Sequence variants of a minibinder against ribosomal protein eL31

The target is eL31, a protein of the large ribosomal subunit, here from Nitrososphaerota. Its binding site takes in the edge of a beta sheet, a neighboring helix and a loop near the C terminus.

Target sequence: MSEVVLERIYTVPLGDAYEASRKRRAKKAINLLREFAQRHMKAEDVRISEGVNQLIWSRGAEKPPKKITVLMRKDKDGIVRVMLPGEVEREEKER

The starting design, a 90-residue minibinder: GDKPELFMEYKGGGNTAEEGFNDPDLVKRFIKYPIDVFGDDVTALKIMEKYARDKYMLALVRIMLRKAENGEKQDPEEVMRLVKEELKKQ

Backbone model:
């Protein structure tokens, strides 16, 4: 991963996912999270970590969390990775 | 645009979890949110433990997971105290 130039922790509201049909709510929550990251981190390429994805889906398709706190890391190439807080060890990002 | 949802911001690889645990206003949000959303959800807490790499978040999640498995209340002040005690042992 390229050098990280911006990190933010957001609590992202995902309650609007419940406007989708019941079986599509978790997918909608992922899409809402991606769109939030695109707007707030000014990026087109947003990648959701496996941990975030598993957490949003952990209660099944119909019951995503209504909000989620995530770490967003933008690298110098403009790629934003959306991760669980603490998914990254600080020392291992240094060379 | 970022202010309503922004919890913390720093440039580069700062220690956001450590800063959160040392700031009284932020510690409530670091602890209260996981408790409110996932406090009795053993499956979610196990996922959070699986992906936690930061020592502060790992300590927090393990304490919450133990309490959830034992049917104990997730009192934010007690959880914070236990996290700080756990980190001092390391």
């Amino acid at each position: 991963m390229s050098e990280v130039v911006l990190e933010r922790i957001y609590t992202v509201p995902l309650g609007d996912a419940y406007e989708a049909s019941r079986k599509r709510r978790a997918k909608k929550a992922i899409n809402l999270l991606r769109e939030f990251a695109q707007r707030h981190m000014k990026a087109e390429d947003v990648r959701i970590s496996e941990g975030v994805n598993q957490l949003i889906w952990s209660r099944g398709a119909e019951k995503p969390p209504k909000k989620i706190t995530v770490l967003m890391r933008k690298d110098k190439d403009g790629i934003v990775r959306v991760m669980l807080p603490g998914e990254v060890e600080r020392e291992e990002k240094e060379r | 645009g970022d202010k309503p949802e922004l919890f913390m911001e720093y440039k580069g690889g700062g220690n956001t979890a450590e800063e959160g645990f040392n700031d009284p206003d932020l510690v409530k949000r670091f602890i209260k949110y996981p408790i409110d959303v996932f406090g009795d959800d053993v499956t979610a807490l196990k996922i959070m433990e699986k992906y936690a790499r930061d020592k502060y978040m790992l300590a927090l999640v393990r304490i919450m997971l133990r309490k959830a498995e034992n049917g104990e209340k997730q009192d934010p002040e007690e959880v914070m105290r236990l996290v700080k005690e756990e980190l001092k042992k390391q």

All structures and binding outcomes here come from computational prediction, and none has been measured.

In the starting design, the binder's strand pairs with the target's edge strand through backbone hydrogen bonds to E7, I9 and T11. The binder's second helix lies against target I9, K67 and T69, its third meets the target helix around Q54 and L55, and the following loop hydrogen bonds to target G86. Each mutant is made from the best design so far and compared with it.

Where K11Y is made, the binder's predicted affinity falls steeply. Binder K11 sits in the loop after the strand and only grazes target V5 and L6, yet with tyrosine there the binder cannot be placed reliably. Such light contacts do not explain the loss. The lysine stays.

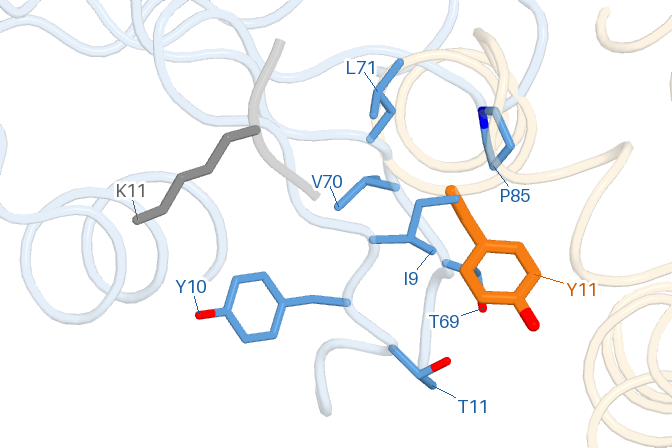
K11Y is laid onto the earlier design's pose near target I9, T11, T69 and L71, with the old side chain gray, the new one orange and target residues blue. In every panel, a dashed line is a polar contact in that particular model; the discussion ignores those that don't recur across predictions.

Looking at P34M, the computed verdict on binding is favorable. The proline, in the binder's second helix, has no lasting contact with the target, and methionine just brushes target P85. Elsewhere, binder F7 gains packing against target Y10 and T11, and binder G12 adds a backbone hydrogen bond to target V5. The benefit may be indirect, from relieving a helix of proline. This swap is carried forward.

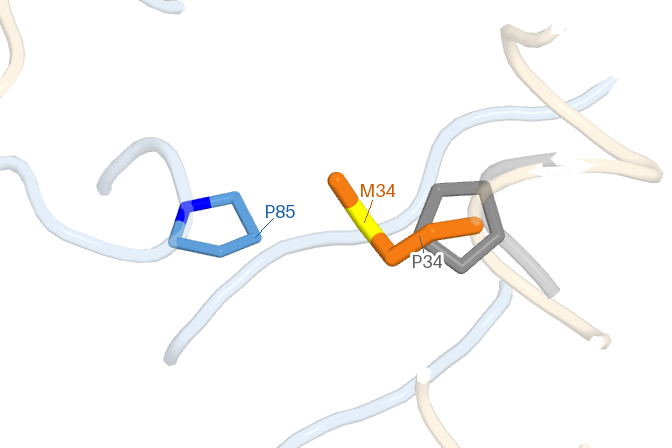
P34M is shown beside target P85, with the old binder laid onto the new pose.

On a quick look, A44F with R53W seems to hurt predicted binding badly. Binder A44, in the third helix, rests against target L55, while the binder's loop residue R53 bonds to the backbone of target G86 and lies along E87 and V88. The mutant has no dependable bound arrangement. Either large ring could crowd the interface, and both are dropped.

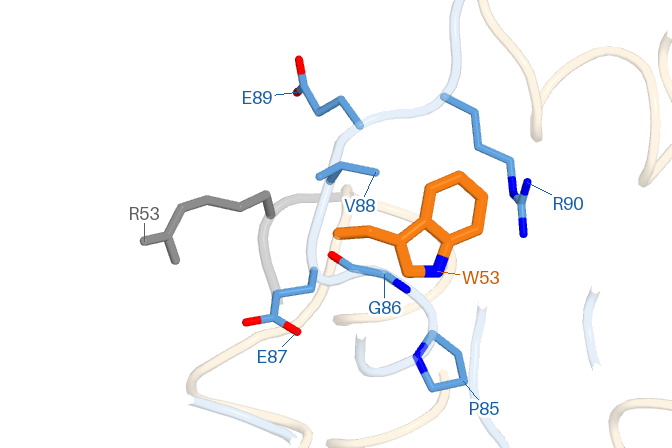
R53W is laid onto the earlier design's pose beside target residues P85 through R90.

For K55I, modelled affinity shows no real departure from the best design so far. The lysine, in the binder's fourth helix, only skims target E92, and isoleucine finds no regular partner. That charge pairing apparently contributes little, and the swap is not kept.

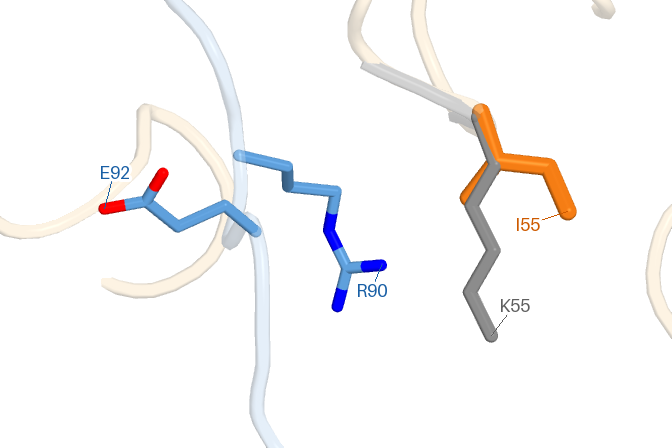
K55I is shown with target R90 and E92.

Where Y51N is made, predicted affinity is roughly preserved. The tyrosine, in the binder's third helix, hydrogen bonds to target E50 and packs against E50, G51, Q54, L84 and E87. Asparagine retains only the L84 and E87 contacts, and binder F7 loses its packing on target Y10 and T11. Surprisingly little seems to depend on the ring, but tyrosine remains.

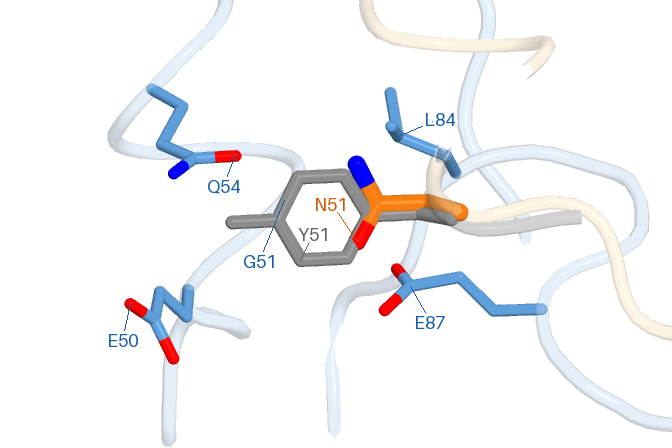
Y51N is shown among target E50, G51, Q54, L84 and E87.

Looking at G20L together with V37I, the binding prediction is favorable. Leucine gives the binder's first helix a glancing contact with target I9, and isoleucine in the second helix packs against target K67 as valine does. Binder P4 now meets target P13, and binder G13 and T16 hydrogen bond to target V4 and E7, respectively. Meanwhile binder D54 lets go of target G86, and binder F38 of target T69. Replacing a helical glycine may steady the fold, though neither swap can take the credit alone. Both are carried forward.

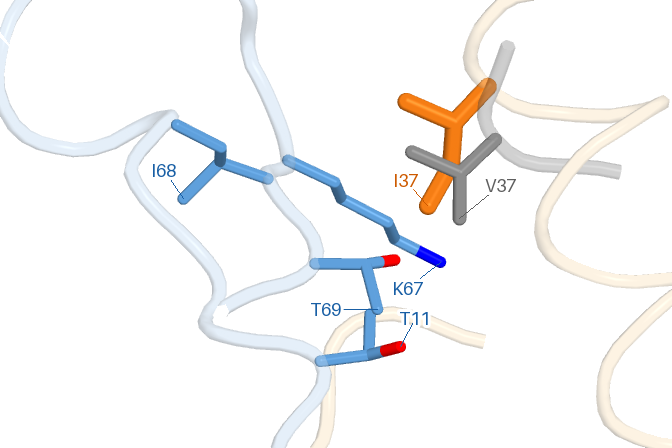
V37I is shown with target T11, K67, I68 and T69.

At a glance, F38S with I47N seems very damaging to computed binding. Binder F38, in the second helix, contacts target L55 and I68, and binder I47, in the third, contacts target Q54 and L55. With both made polar, no convincing complex emerges, plausibly because the hydrophobic cover over target L55 is stripped away. Neither swap is kept.

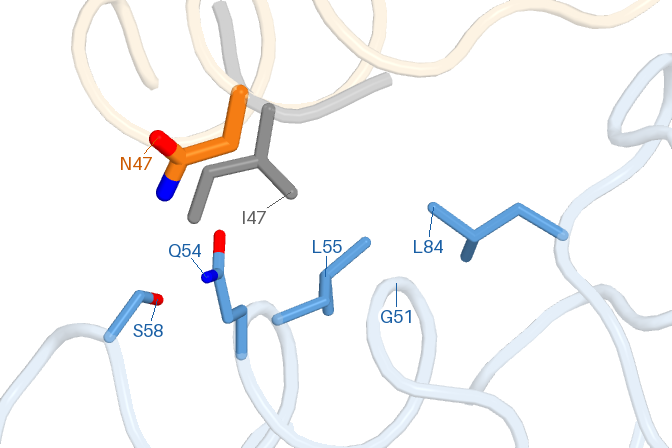
I47N is laid onto the earlier design's pose near target Q54, L55 and S58.

For Y51L, expected affinity shows a large decline from the best design so far. Binder Y51 here hydrogen bonds to target E50 and Q54, whereas the leucine mutant cannot be positioned with any certainty. Since asparagine is tolerated, albeit in an earlier background, this spot may need a polar group more than a ring. Tyrosine stays.

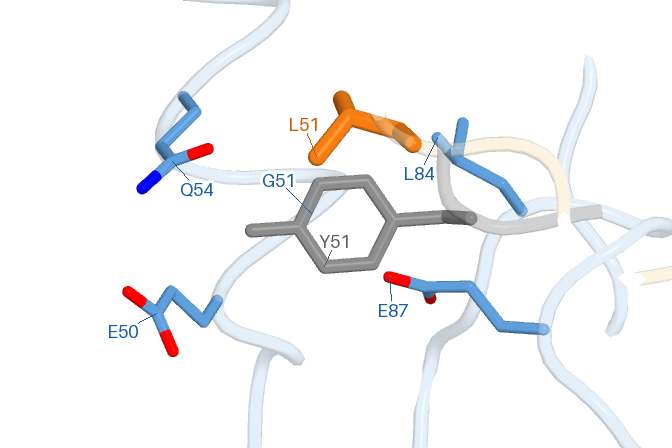
Y51L is shown among target E50, G51, Q54, L84 and E87.

Where F30K is made, modelled affinity drops sharply. The phenylalanine reaches from the binder's second helix onto target I9 and T69, and lysine holds on to neither. Binder G13 and T16 also lose their contacts with the target's edge, although binder D54 regains target G86. A charge probably fits poorly in this nonpolar patch, and the swap is discarded.

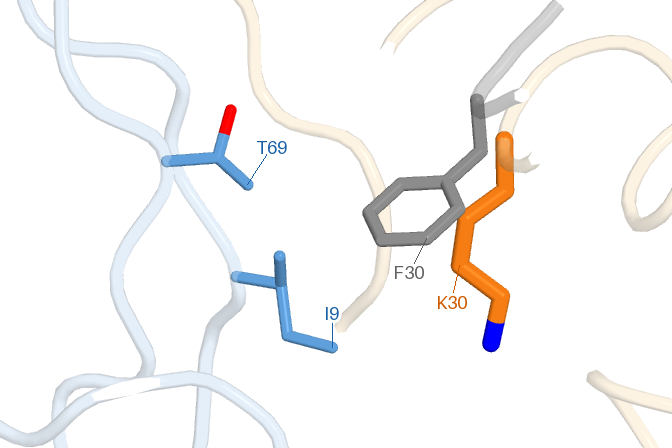
F30K is shown with target I9 and T69.

Looking at F38V with I47A, the predicted effect on binding is strongly unfavorable. The original pair covers target Q54, L55 and I68, and the smaller pair yields no reliable complex. Both replacements are nonpolar, so bulk probably matters at one or both positions. Neither is kept.

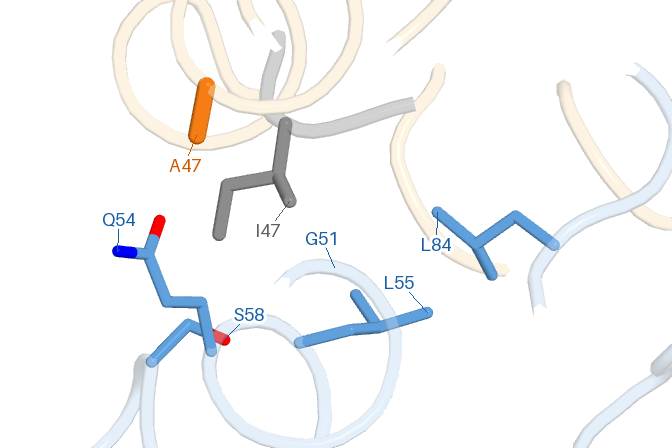
I47A is shown with target Q54, L55 and S58.

On a quick pass, A17Y seems to help computed binding. Alanine in the binder's first helix makes no consistent contact, but tyrosine reaches target I9, L71, P85 and G86 and hydrogen bonds to the G86 backbone. Binder D54 also recovers target G86, while the bond from binder G13 to target V4 goes. The ring appears to fill space between the target's sheet and loop. This mutant becomes the best design so far.

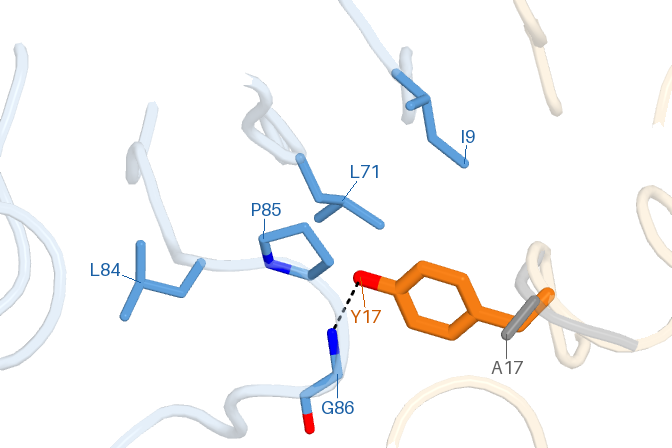
A17Y is shown with target I9, L71, L84, P85 and G86.

For T16I, predicted affinity improves on the best design so far. Threonine, in the binder's first helix, hydrogen bonds to target E7 and touches I9. Isoleucine trades that bond for packing against target E7, I9 and L71, the last of which binder Y17 gives up. Nonpolar coverage seems worth more here than the hydrogen bond, and the swap is kept.

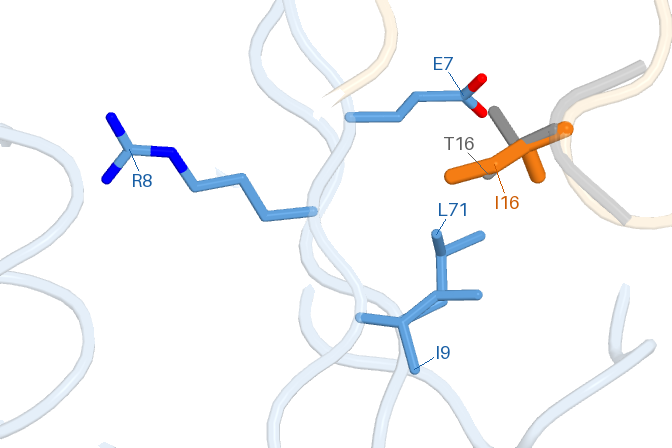
T16I is shown with target E7, R8, I9 and L71.

Where F7L is made, modelled affinity holds about level. In the binder's strand, both residues pack against target I9 and pair with its backbone, so the ring looks dispensable. The swap is not carried forward.

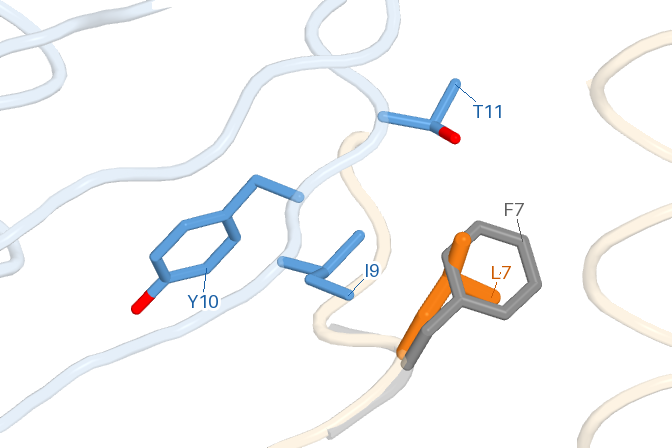
F7L is shown with target I9, Y10 and T11.

Looking at F38Q, the computed binding verdict is neutral. Binder F38 now rests on target I68, and glutamine instead hydrogen bonds to the backbone of target K67, perhaps compensating. This hints that the paired losses involving F38 owe more to binder I47, though no mutant isolates it. Phenylalanine stays.

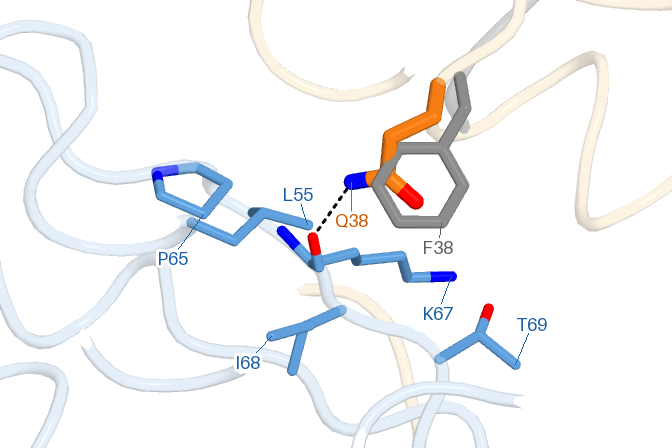
F38Q is shown with target L55, K67, I68 and T69.

At a glance, M8D with I37T seems to hurt predicted binding severely. Aspartate keeps the binder strand's backbone bond to target I9, while threonine in the second helix keeps target K67 but loses T11. These small changes hardly explain the result, though both swaps reduce hydrophobicity and aspartate generally suits strands poorly. Both are dropped.

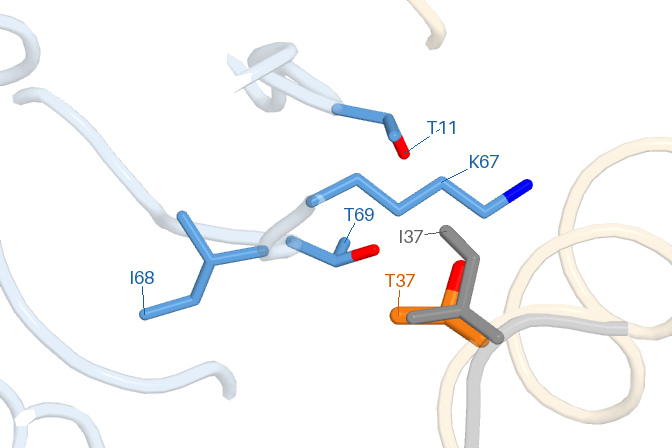
I37T is shown with target T11, K67, I68 and T69.

For E9S with R53S, expected affinity barely departs from the best design so far. In the binder's strand, serine replaces a salt bridge to target R8 with a hydrogen bond and loses target L6. In the loop, serine loses target V88 but keeps the backbone bond to G86. Neither long charged side chain seems essential, but the swaps are not kept.

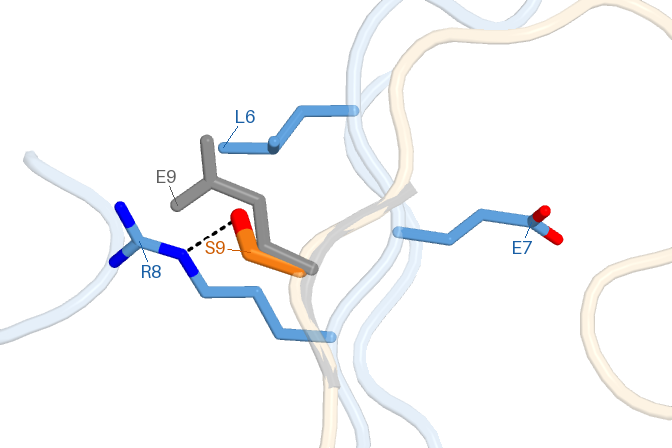
E9S is shown with target L6, E7 and R8.

The best design overall carries T16I, A17Y, G20L, P34M and V37I. It is predicted to bind far better than the start, with a confidently modelled interface.

Final sequence: GDKPELFMEYKGGGNIYEELFNDPDLVKRFIKYMIDIFGDDVTALKIMEKYARDKYMLALVRIMLRKAENGEKQDPEEVMRLVKEELKKQ

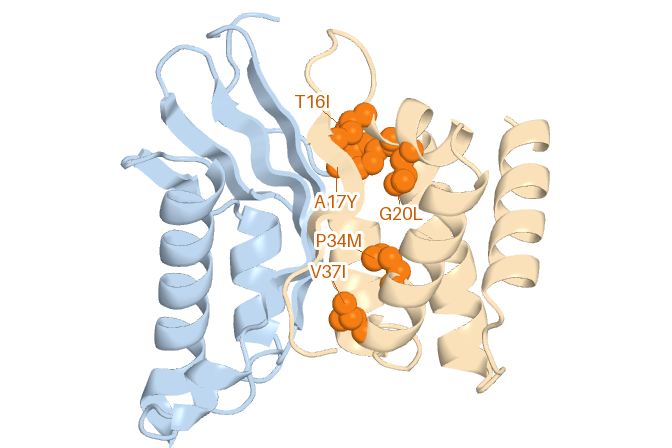
The final complex is shown with the target pale blue, the binder pale orange and the side chains that differ from the start as orange spheres.

The predictions favor a binder strand paired with target E7 through T11, backed by nonpolar cover over target I9, T69 and L71 from binder I16 and F30. They favor tyrosine at binder 17, reaching target G86, methionine over proline at 34, and L20 and I37 as a pair. Against the target helix, they suggest hydrophobic bulk at binder 47 and a side chain with a polar group at 51, while binder 38 accepts phenylalanine or glutamine. On the binder, they disfavor lysine at 30, leucine at 51, tyrosine at 11, shrinking 38 and 47 together, large rings at both 44 and 53, and making both 8 and 37 polar.